The surface this nanobody covers is largely helical, mixing aromatic and aliphatic side chains with charged ones. It lies toward the N-terminus of the target, RNA polymerase subunit sigma-24 from Marinilabiliales.

Target sequence: MLDTFQNIYKENYQTVYRVAQKLIRDEDTVADIIQEVFIYLHEKMEEGKVIQYPKSWLYRATYNKSIDYLKNKNRFQTIDTFEDCLEDENVLDESDLHKEIQCALSKLKAEEKFLVILYSEGLSYKELAEVTGIKFSSIGKTLSRALQKVQLELKNKHYELY

Starting nanobody: QVQLQESGGGLVQPGGSLRLSCAASGRISSSNFWSWFRQAPGKEREFVAVAFRRRGRAFYADSVQGRFTVSRDDAKNTVYLQMNSLKPEDTAVYYCAIVVFYRGQPPKEYWGQGTQVTVSS

The predicted pose of the binder on its target:
């Protein structure tokens, strides 16, 4: 039995939020992206489209909306997302690790970042291939390379502190 | 802290109408969306409607499509549910909810205490 819009919405909006939050720092924009994703879903279902894999579809829509935001931001203003990663903070404890991970993710190409984020959400290699368009046979290699980049960034910070 | 208070419930005959209201107290960011849910005795809470601020869009459960209308008044921090052509199967406790987005925090979800709607001869 295929899911209804309301079931897809209530079961997935938190997940869409987590993905968008990892891609976009501005929470007002994240809120807009979540709403646009579900508006887009509803429009496709009203057109009679059958959404066979709703979670994968939502991840792809979330990515596309987030990338569109980032491209528009770059066109209107000088944007240094790298500088956002280097902001001074008074945060001292476990939230520093979260920021370090977000900063390491920011060093990845957008596609690599998206793949790592989706993997961390528990997607299978098949789901990753469907969402990203990467060949199933290449998912393991691509993911491994992206994770190694993240690990290297985290280790470099630790070595510098010691 | 946000608190929600529903009102407008009651007893109505089949085919009748009710208008529910839900007002939020406390500070809320403009980045929010409202939902209505309902729970009949012995059943799981089910989605009724969502009202997005973005593009003024609203969506409904199939069981209420065409009979219910959700609207929002952002100046009053209030959401409404106009319920027309009511049926006995609409009998439930109706809850409003709001999801509010805050800078640097996960979104927060707030629920009202519910208002009883009874559709009966």

All structures and binding effects here are predictions from computer models, not measurements. Numbering is sequential along each chain, rather than by an antibody scheme. Every substitution is in the binder, and each design is compared with the running best, initially the starting nanobody, whose placement on the target is uncertain.

## Design 1

Problem: What does F33D+R55N, in CDR1 and CDR2, do to the starting nanobody?

Solution: The pair is predicted to be harmful and is dropped. An aromatic ring and a positive charge are removed, but neither version docks reliably, so contacts cannot explain the result.

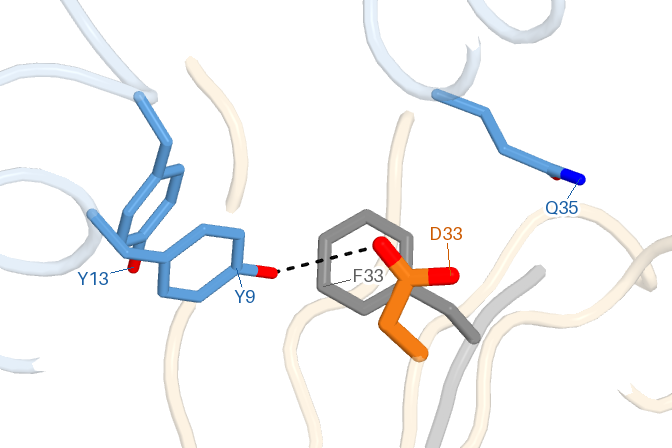
F33D near target Y9, Y13 and Q35, with the old side chain gray, the new one orange and target residues blue. Here and below, any dashes link polar atoms that lie close in one sampled model; some don't hold up in repeat predictions, and the text doesn't count them.

## Design 2

Problem: How does R54V+V99T, in CDR2 and CDR3, fare?

Solution: Predicted binding is improved, making this the running best. A defined pose emerges, with binder V54 resting against target D32, Q35, E36 and I39 and hydrogen-bonding through its backbone to Q35. Binder T99 only grazes target Y9 and Y13. Compact valine may fit this helix face better than arginine, though neither substitution is tested alone.

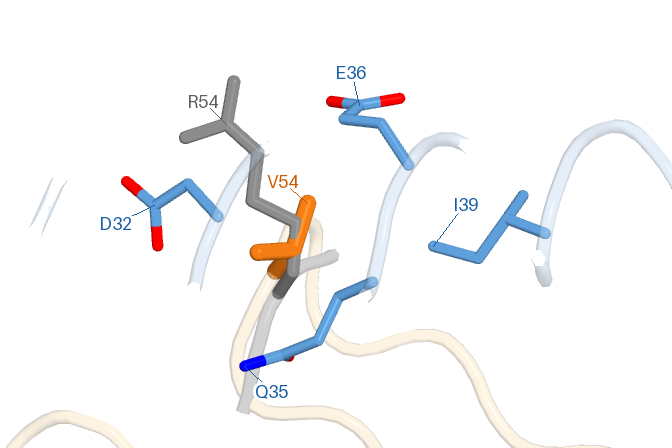
R54V beside target D32, Q35, E36 and I39.

## Design 3

Problem: What follows from F59N+P107G, in CDR2 and CDR3?

Solution: Predicted binding is much weaker, and the running best stands. Binder F59 had covered target I39 and H42, while binder P107 lay against target Y13 and Y17. The pose becomes uncertain, plausibly because polar asparagine and flexible glycine supply little of that nonpolar surface.

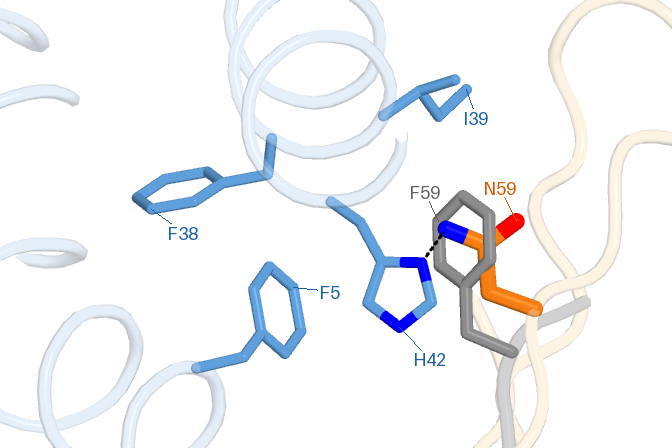
F59N with target F5, F38, I39 and H42.

## Design 4

Problem: What is the effect of Y102R+P107A, both in CDR3?

Solution: The pair is predicted to stabilize the complex and is carried forward. Binder Y102 only brushed target Y17 and E27, whereas R102 makes a backbone hydrogen bond to Y17. Binder A107 keeps proline's contact with target Y13, gives up Y17 and adds a backbone bond to Q14. Binder F33 and F52 also reach target I34 and F38, respectively, so better overall seating may contribute.

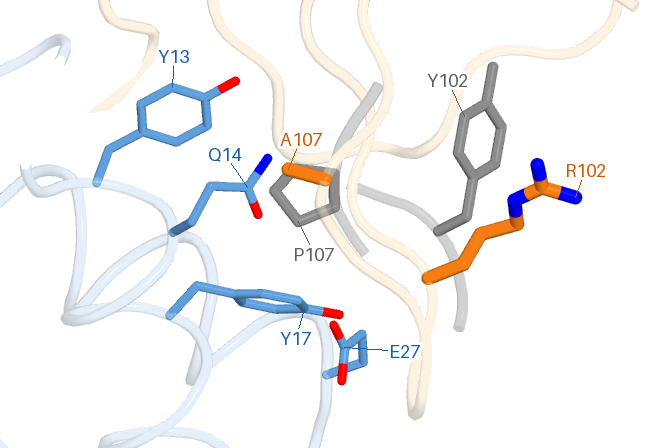
P107A and Y102R near target Y13, Q14, Y17 and E27.

## Design 5

Problem: How does T99V+R102K compare, again within CDR3?

Solution: Predicted binding is essentially unchanged, so the running best stays. Valine at binder 99 meets target Y13 as the similarly shaped threonine does. Lysine at 102 keeps the bond to target Y17, which uses the binder's backbone.

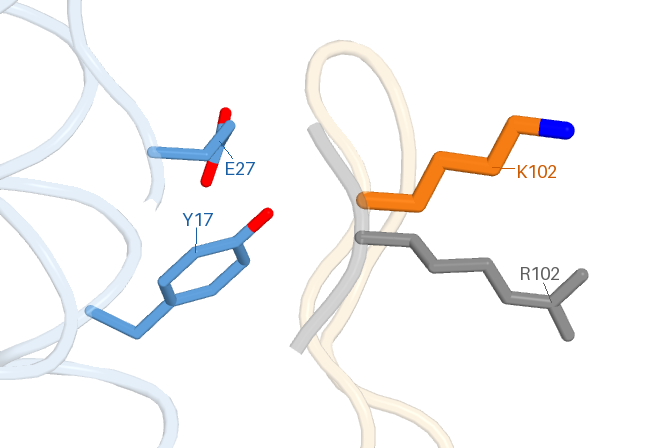
R102K near target Y17 and E27.

## Design 6

Problem: What happens with R55K+F59L in CDR2?

Solution: The predicted effect is strongly negative, and both are discarded. Binder R55 had formed salt bridges with target E36 and E43, and binder F59 had nestled against target F5, I39 and H42. Charge and hydrophobicity are preserved, yet the model no longer settles on a pose, suggesting that shape matters at one or both positions.

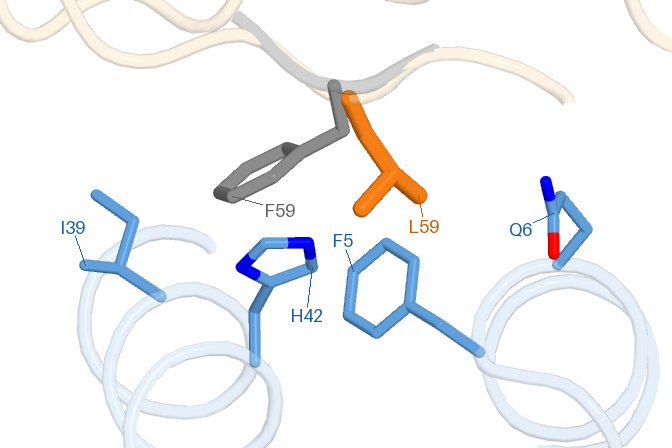
F59L, laid onto the earlier pose, with target F5, Q6, I39 and H42.

## Design 7

Problem: Where does F59Y+P106G, in CDR2 and CDR3, lead?

Solution: Predicted binding is reduced, leaving the running best in place. Binder Y59 retains target H42 but loses F5 and I39, perhaps because its hydroxyl suits that nonpolar patch poorly. Binder F33 and F52 also lose target I34 and F38. Position 106 only skims target Q14 and Y17 either way.

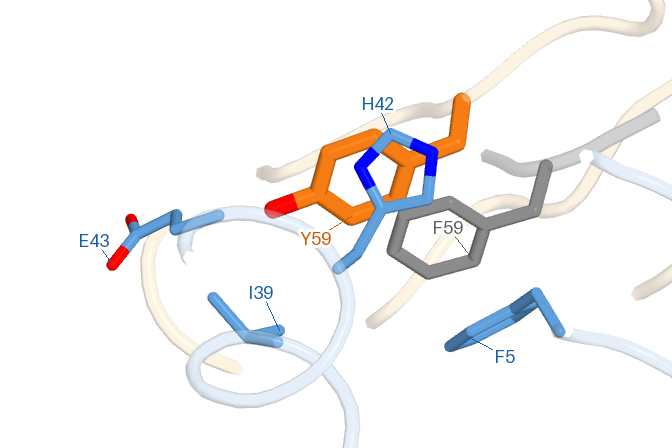
F59Y beside target F5, I39, H42 and E43.

## Design 8

Problem: What comes of F33G+F101I, in CDR1 and CDR3?

Solution: This combination is predicted to be helpful and becomes the running best. Binder F33 had pressed against target Y9, I34 and Q35, while glycine merely grazes Q35. Binder I101 keeps target Y17 and trades I34 for V30 and A31. Removing a bulky ring may ease crowding, but the contacts offer no clear explanation.

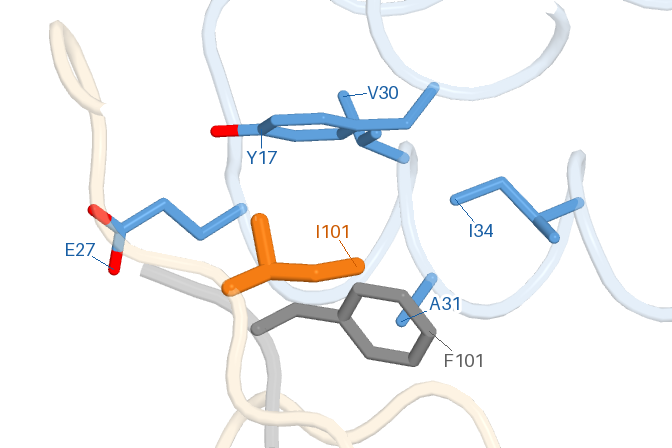
F101I among target Y17, E27, V30, A31 and I34.

## Design 9

Problem: How does the CDR3 pair I101F+E109F perform?

Solution: It is predicted to destabilize the complex and is set aside. Binder F101 regains target I34 in place of V30. Binder F109 leans on target Y13, where glutamate had no lasting contact. These reasonable-looking contacts do not account for the decline.

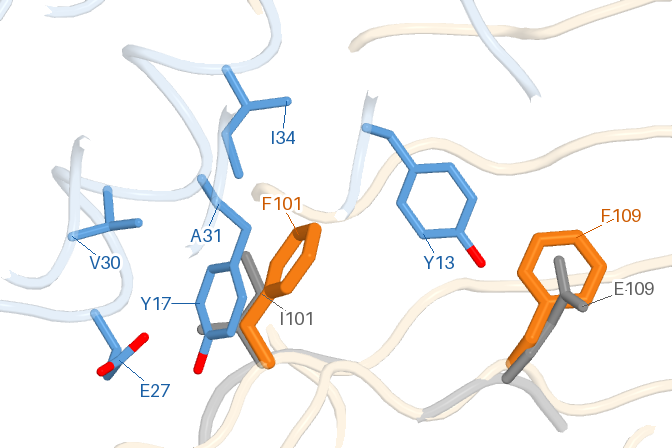
I101F and E109F with target Y13, Y17, E27, V30, A31 and I34.

## Design 10

Problem: What does Q105R+P106D bring to CDR3?

Solution: The pair is predicted to be harmless but no better, and is not kept. Binder 105 holds its backbone hydrogen bond to target Y17, and 106 stays at the fringe of target Q14 and Y17. Neither side chain seems to do much work.

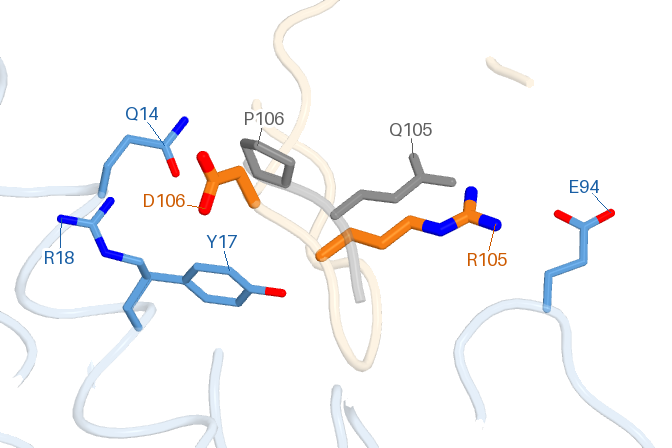
Q105R and P106D near target Q14, Y17, R18 and E94.

## Design 11

Problem: What results from G33V+I101F, in CDR1 and CDR3?

Solution: Predicted binding is stronger, and this becomes the running best. Binder V33 sits against target Q35, which glycine hardly reached, and binder F101 contacts target Y17, A31 and I34. Binder S30 and S31 gain backbone bonds to target D28, although binder R53 loses a salt bridge to target D32. This design differs from design 4 only by F33V, suggesting that valine gives useful contact without phenylalanine's bulk.

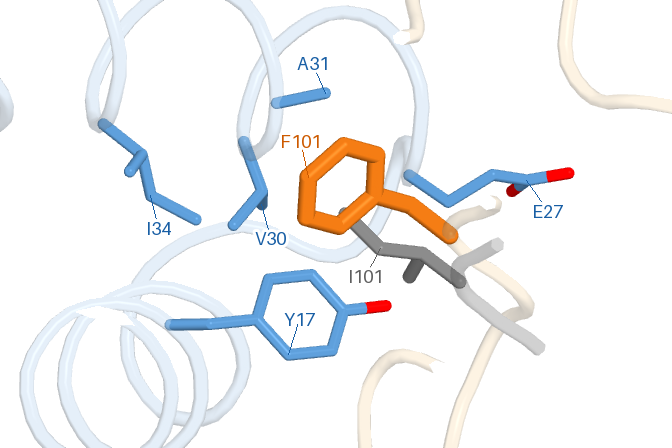
I101F among target Y17, E27, V30, A31 and I34.

## Design 12

Problem: How does N32P+P106D, in CDR1 and CDR3, turn out?

Solution: Predicted binding is about the same, so neither is adopted. Binder 32 only brushes target Q35 before and after, and D106 lightly touches target Q14, Y17 and R18. Both positions look peripheral, and the rearranged hydrogen bonds nearby may offset one another.

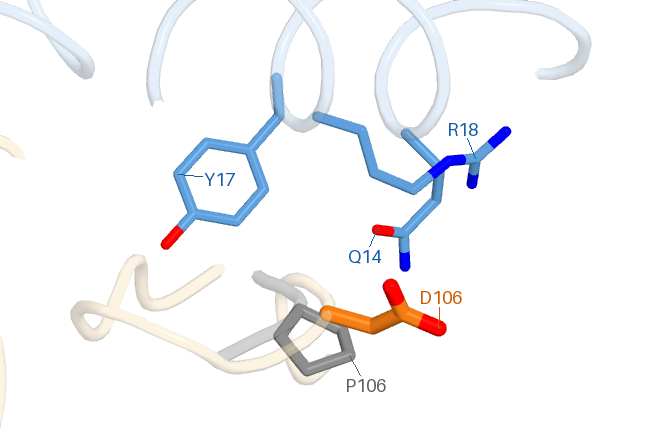
P106D near target Q14, Y17 and R18.

## Design 13

Problem: What about F59W+F101L, in CDR2 and CDR3?

Solution: The predicted effect is negative, and the running best holds. Binder W59 keeps phenylalanine's partners, adds target L2 and hydrogen-bonds to target H42. However, binder L101 loses target I34, and binder S30 and S31 lose their backbone bonds to target D28. Those losses may outweigh the larger ring's gains.

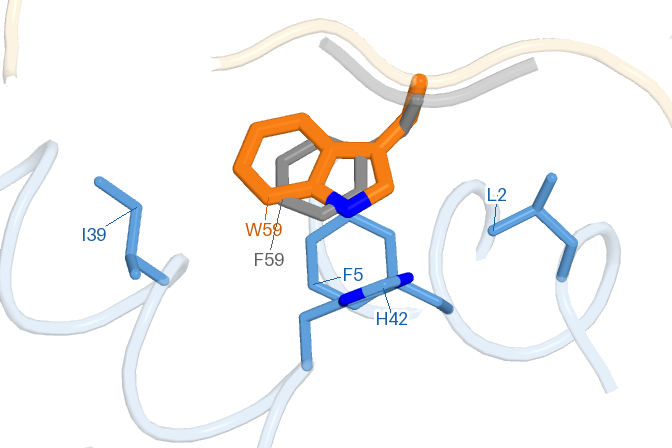
F59W with target L2, F5, I39 and H42.

## Design 14

Problem: How does the binder respond to F52T+F59A in CDR2?

Solution: Predicted binding is sharply reduced, and the pair is rejected. Binder F52 had fitted against target Y9, Q35, F38 and I39, with binder F59 covering neighboring F5, I39 and H42. No dependable pose remains, probably because small side chains cannot fill the space both rings leave.

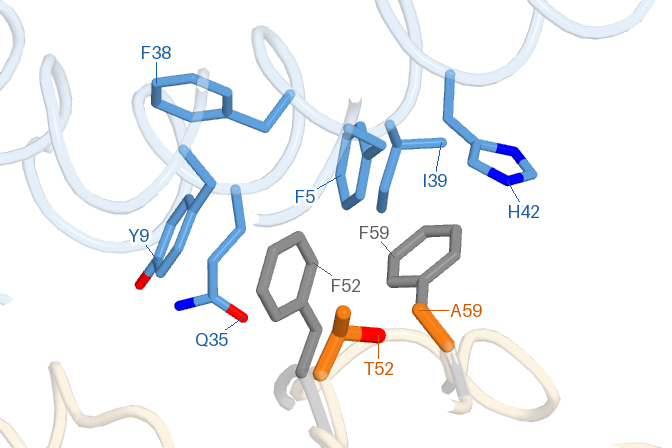
F52T and F59A, laid onto the earlier pose, with target F5, Y9, Q35, F38, I39 and H42.

## Design 15

Problem: What is the outcome of S30R+E109F, in CDR1 and CDR3?

Solution: The predicted effect is neutral, and the running best remains. Binder R30 keeps the backbone bond to target D28 and also rests against it. Binder F109 gives up glutamate's salt bridge to target K10 and hydrogen bond to Y13, only grazing that tyrosine. Either these polar contacts matter little or the changes cancel.

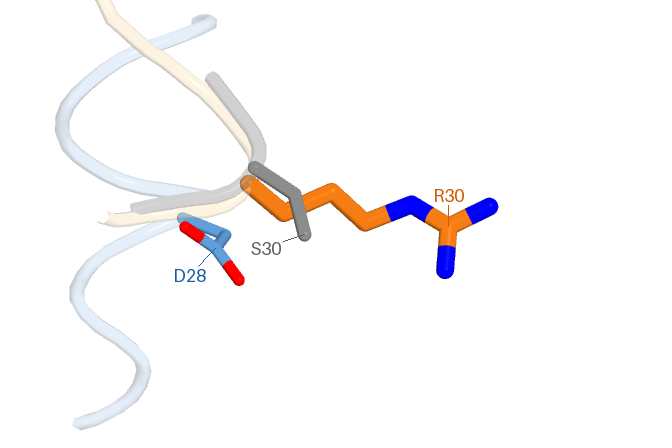
S30R beside target D28.

## Design 16

Problem: What does F52H+F101M, in CDR2 and CDR3, produce?

Solution: It is predicted to be very harmful and is dropped. The binder shifts pose. Its H52 hydrogen-bonds to target Y9 and contacts Y13, I34 and Q35, abandoning F38 and I39. Binder M101 leaves target A31 and I34 to lie along Q14, Y17 and R18, with a backbone bond to Q21. The new polar bonds apparently cannot replace the lost hydrophobic fit.

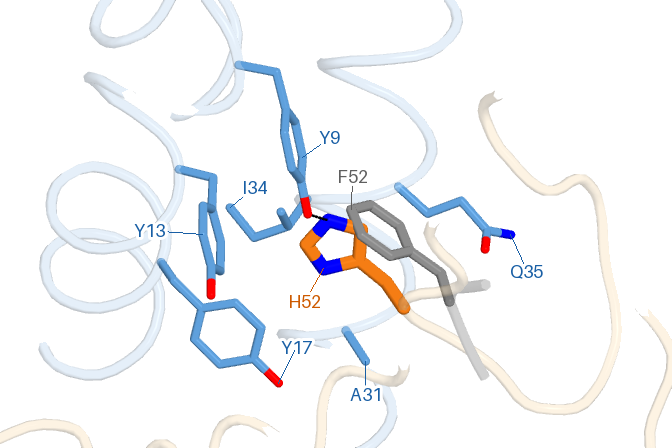
F52H, with the old binder laid onto the new pose, near target Y9, Y13, Y17, A31, I34 and Q35.

## Design 17

Problem: How does S29R+G104V, in CDR1 and CDR3, compare?

Solution: Predicted binding is effectively unchanged, and neither is retained. Binder R29 turns a glancing contact with target D28 into a salt bridge, but binder S30 and S31 lose their backbone bonds there, possibly an even trade. Binder V104 only skims target Q21 and V91.

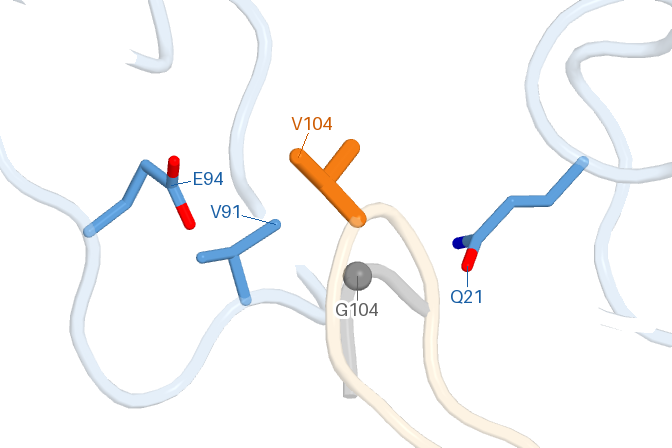
G104V near target Q21, V91 and E94.

## Design 18

Problem: What happens with S29P+F52V, in CDR1 and CDR2?

Solution: The pair is predicted to destabilize the complex greatly and is discarded. Binder V52 loses target Y9, F38 and I39 and scarcely reaches Q35, so valine seems too short here. Binder P29 has no persistent contact, and its neighbors lose their backbone bonds to target D28, so proline may share the blame.

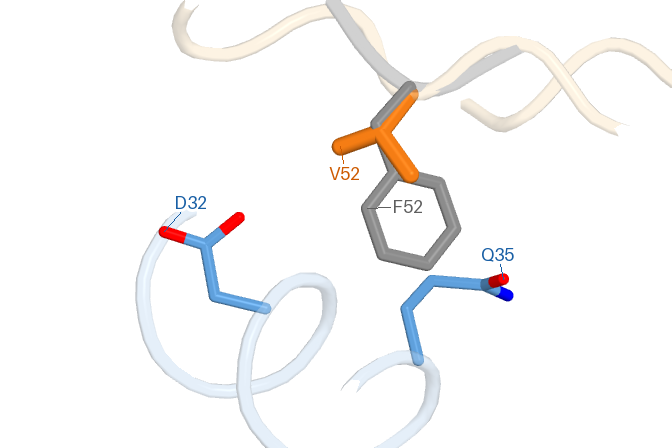
F52V, with the old binder laid onto the new pose, near target D32 and Q35.

## What the target wants

Design 11 is the overall best, with far stronger predicted binding than the start and a confidently modelled interface. It carries F33V+R54V+V99T+Y102R+P107A.

Final nanobody: QVQLQESGGGLVQPGGSLRLSCAASGRISSSNVWSWFRQAPGKEREFVAVAFRVRGRAFYADSVQGRFTVSRDDAKNTVYLQMNSLKPEDTAVYYCAITVFRRGQPAKEYWGQGTQVTVSS

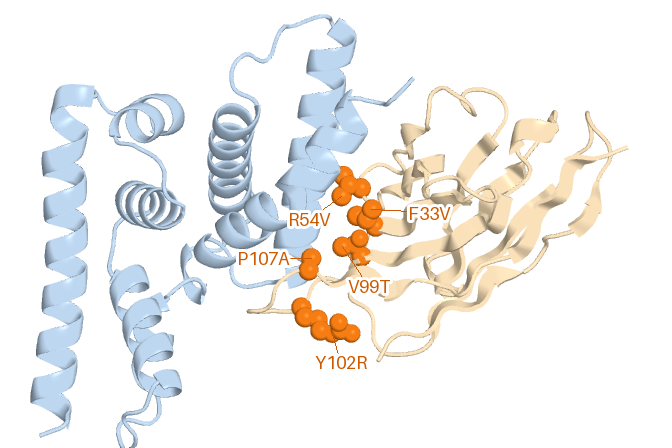
The whole final complex, with the target pale blue, the binder pale orange and side chains that differ from the start as orange spheres.

The predictions favor phenylalanine at binder 52 and 59, covering the target patch of F5, Y9, F38, I39 and H42. Every design replacing either ring fares worse, although each carries a second substitution. Around this core, they favor compact valines at binder 33 and 54 against target Q35, and arginine at 55 to pair with target E36 and E43.

In CDR3, the favored arrangement puts a hydrophobic side chain at 101 against target Y17 and A31, with phenylalanine also reaching I34. Small residues at 99 and 107 lie against target Y13 and Y17. Backbone hydrogen bonds from binder 30, 31, 102, 105 and 107 complete the edges, where the side chains tried at 30 and 105, and lysine at 102, are tolerated.

The predictions argue against shrinking the CDR2 rings or making them polar, and against bulk at binder 33. They also give little reason to add charges at the rim, where even a new salt bridge brings no net predicted gain.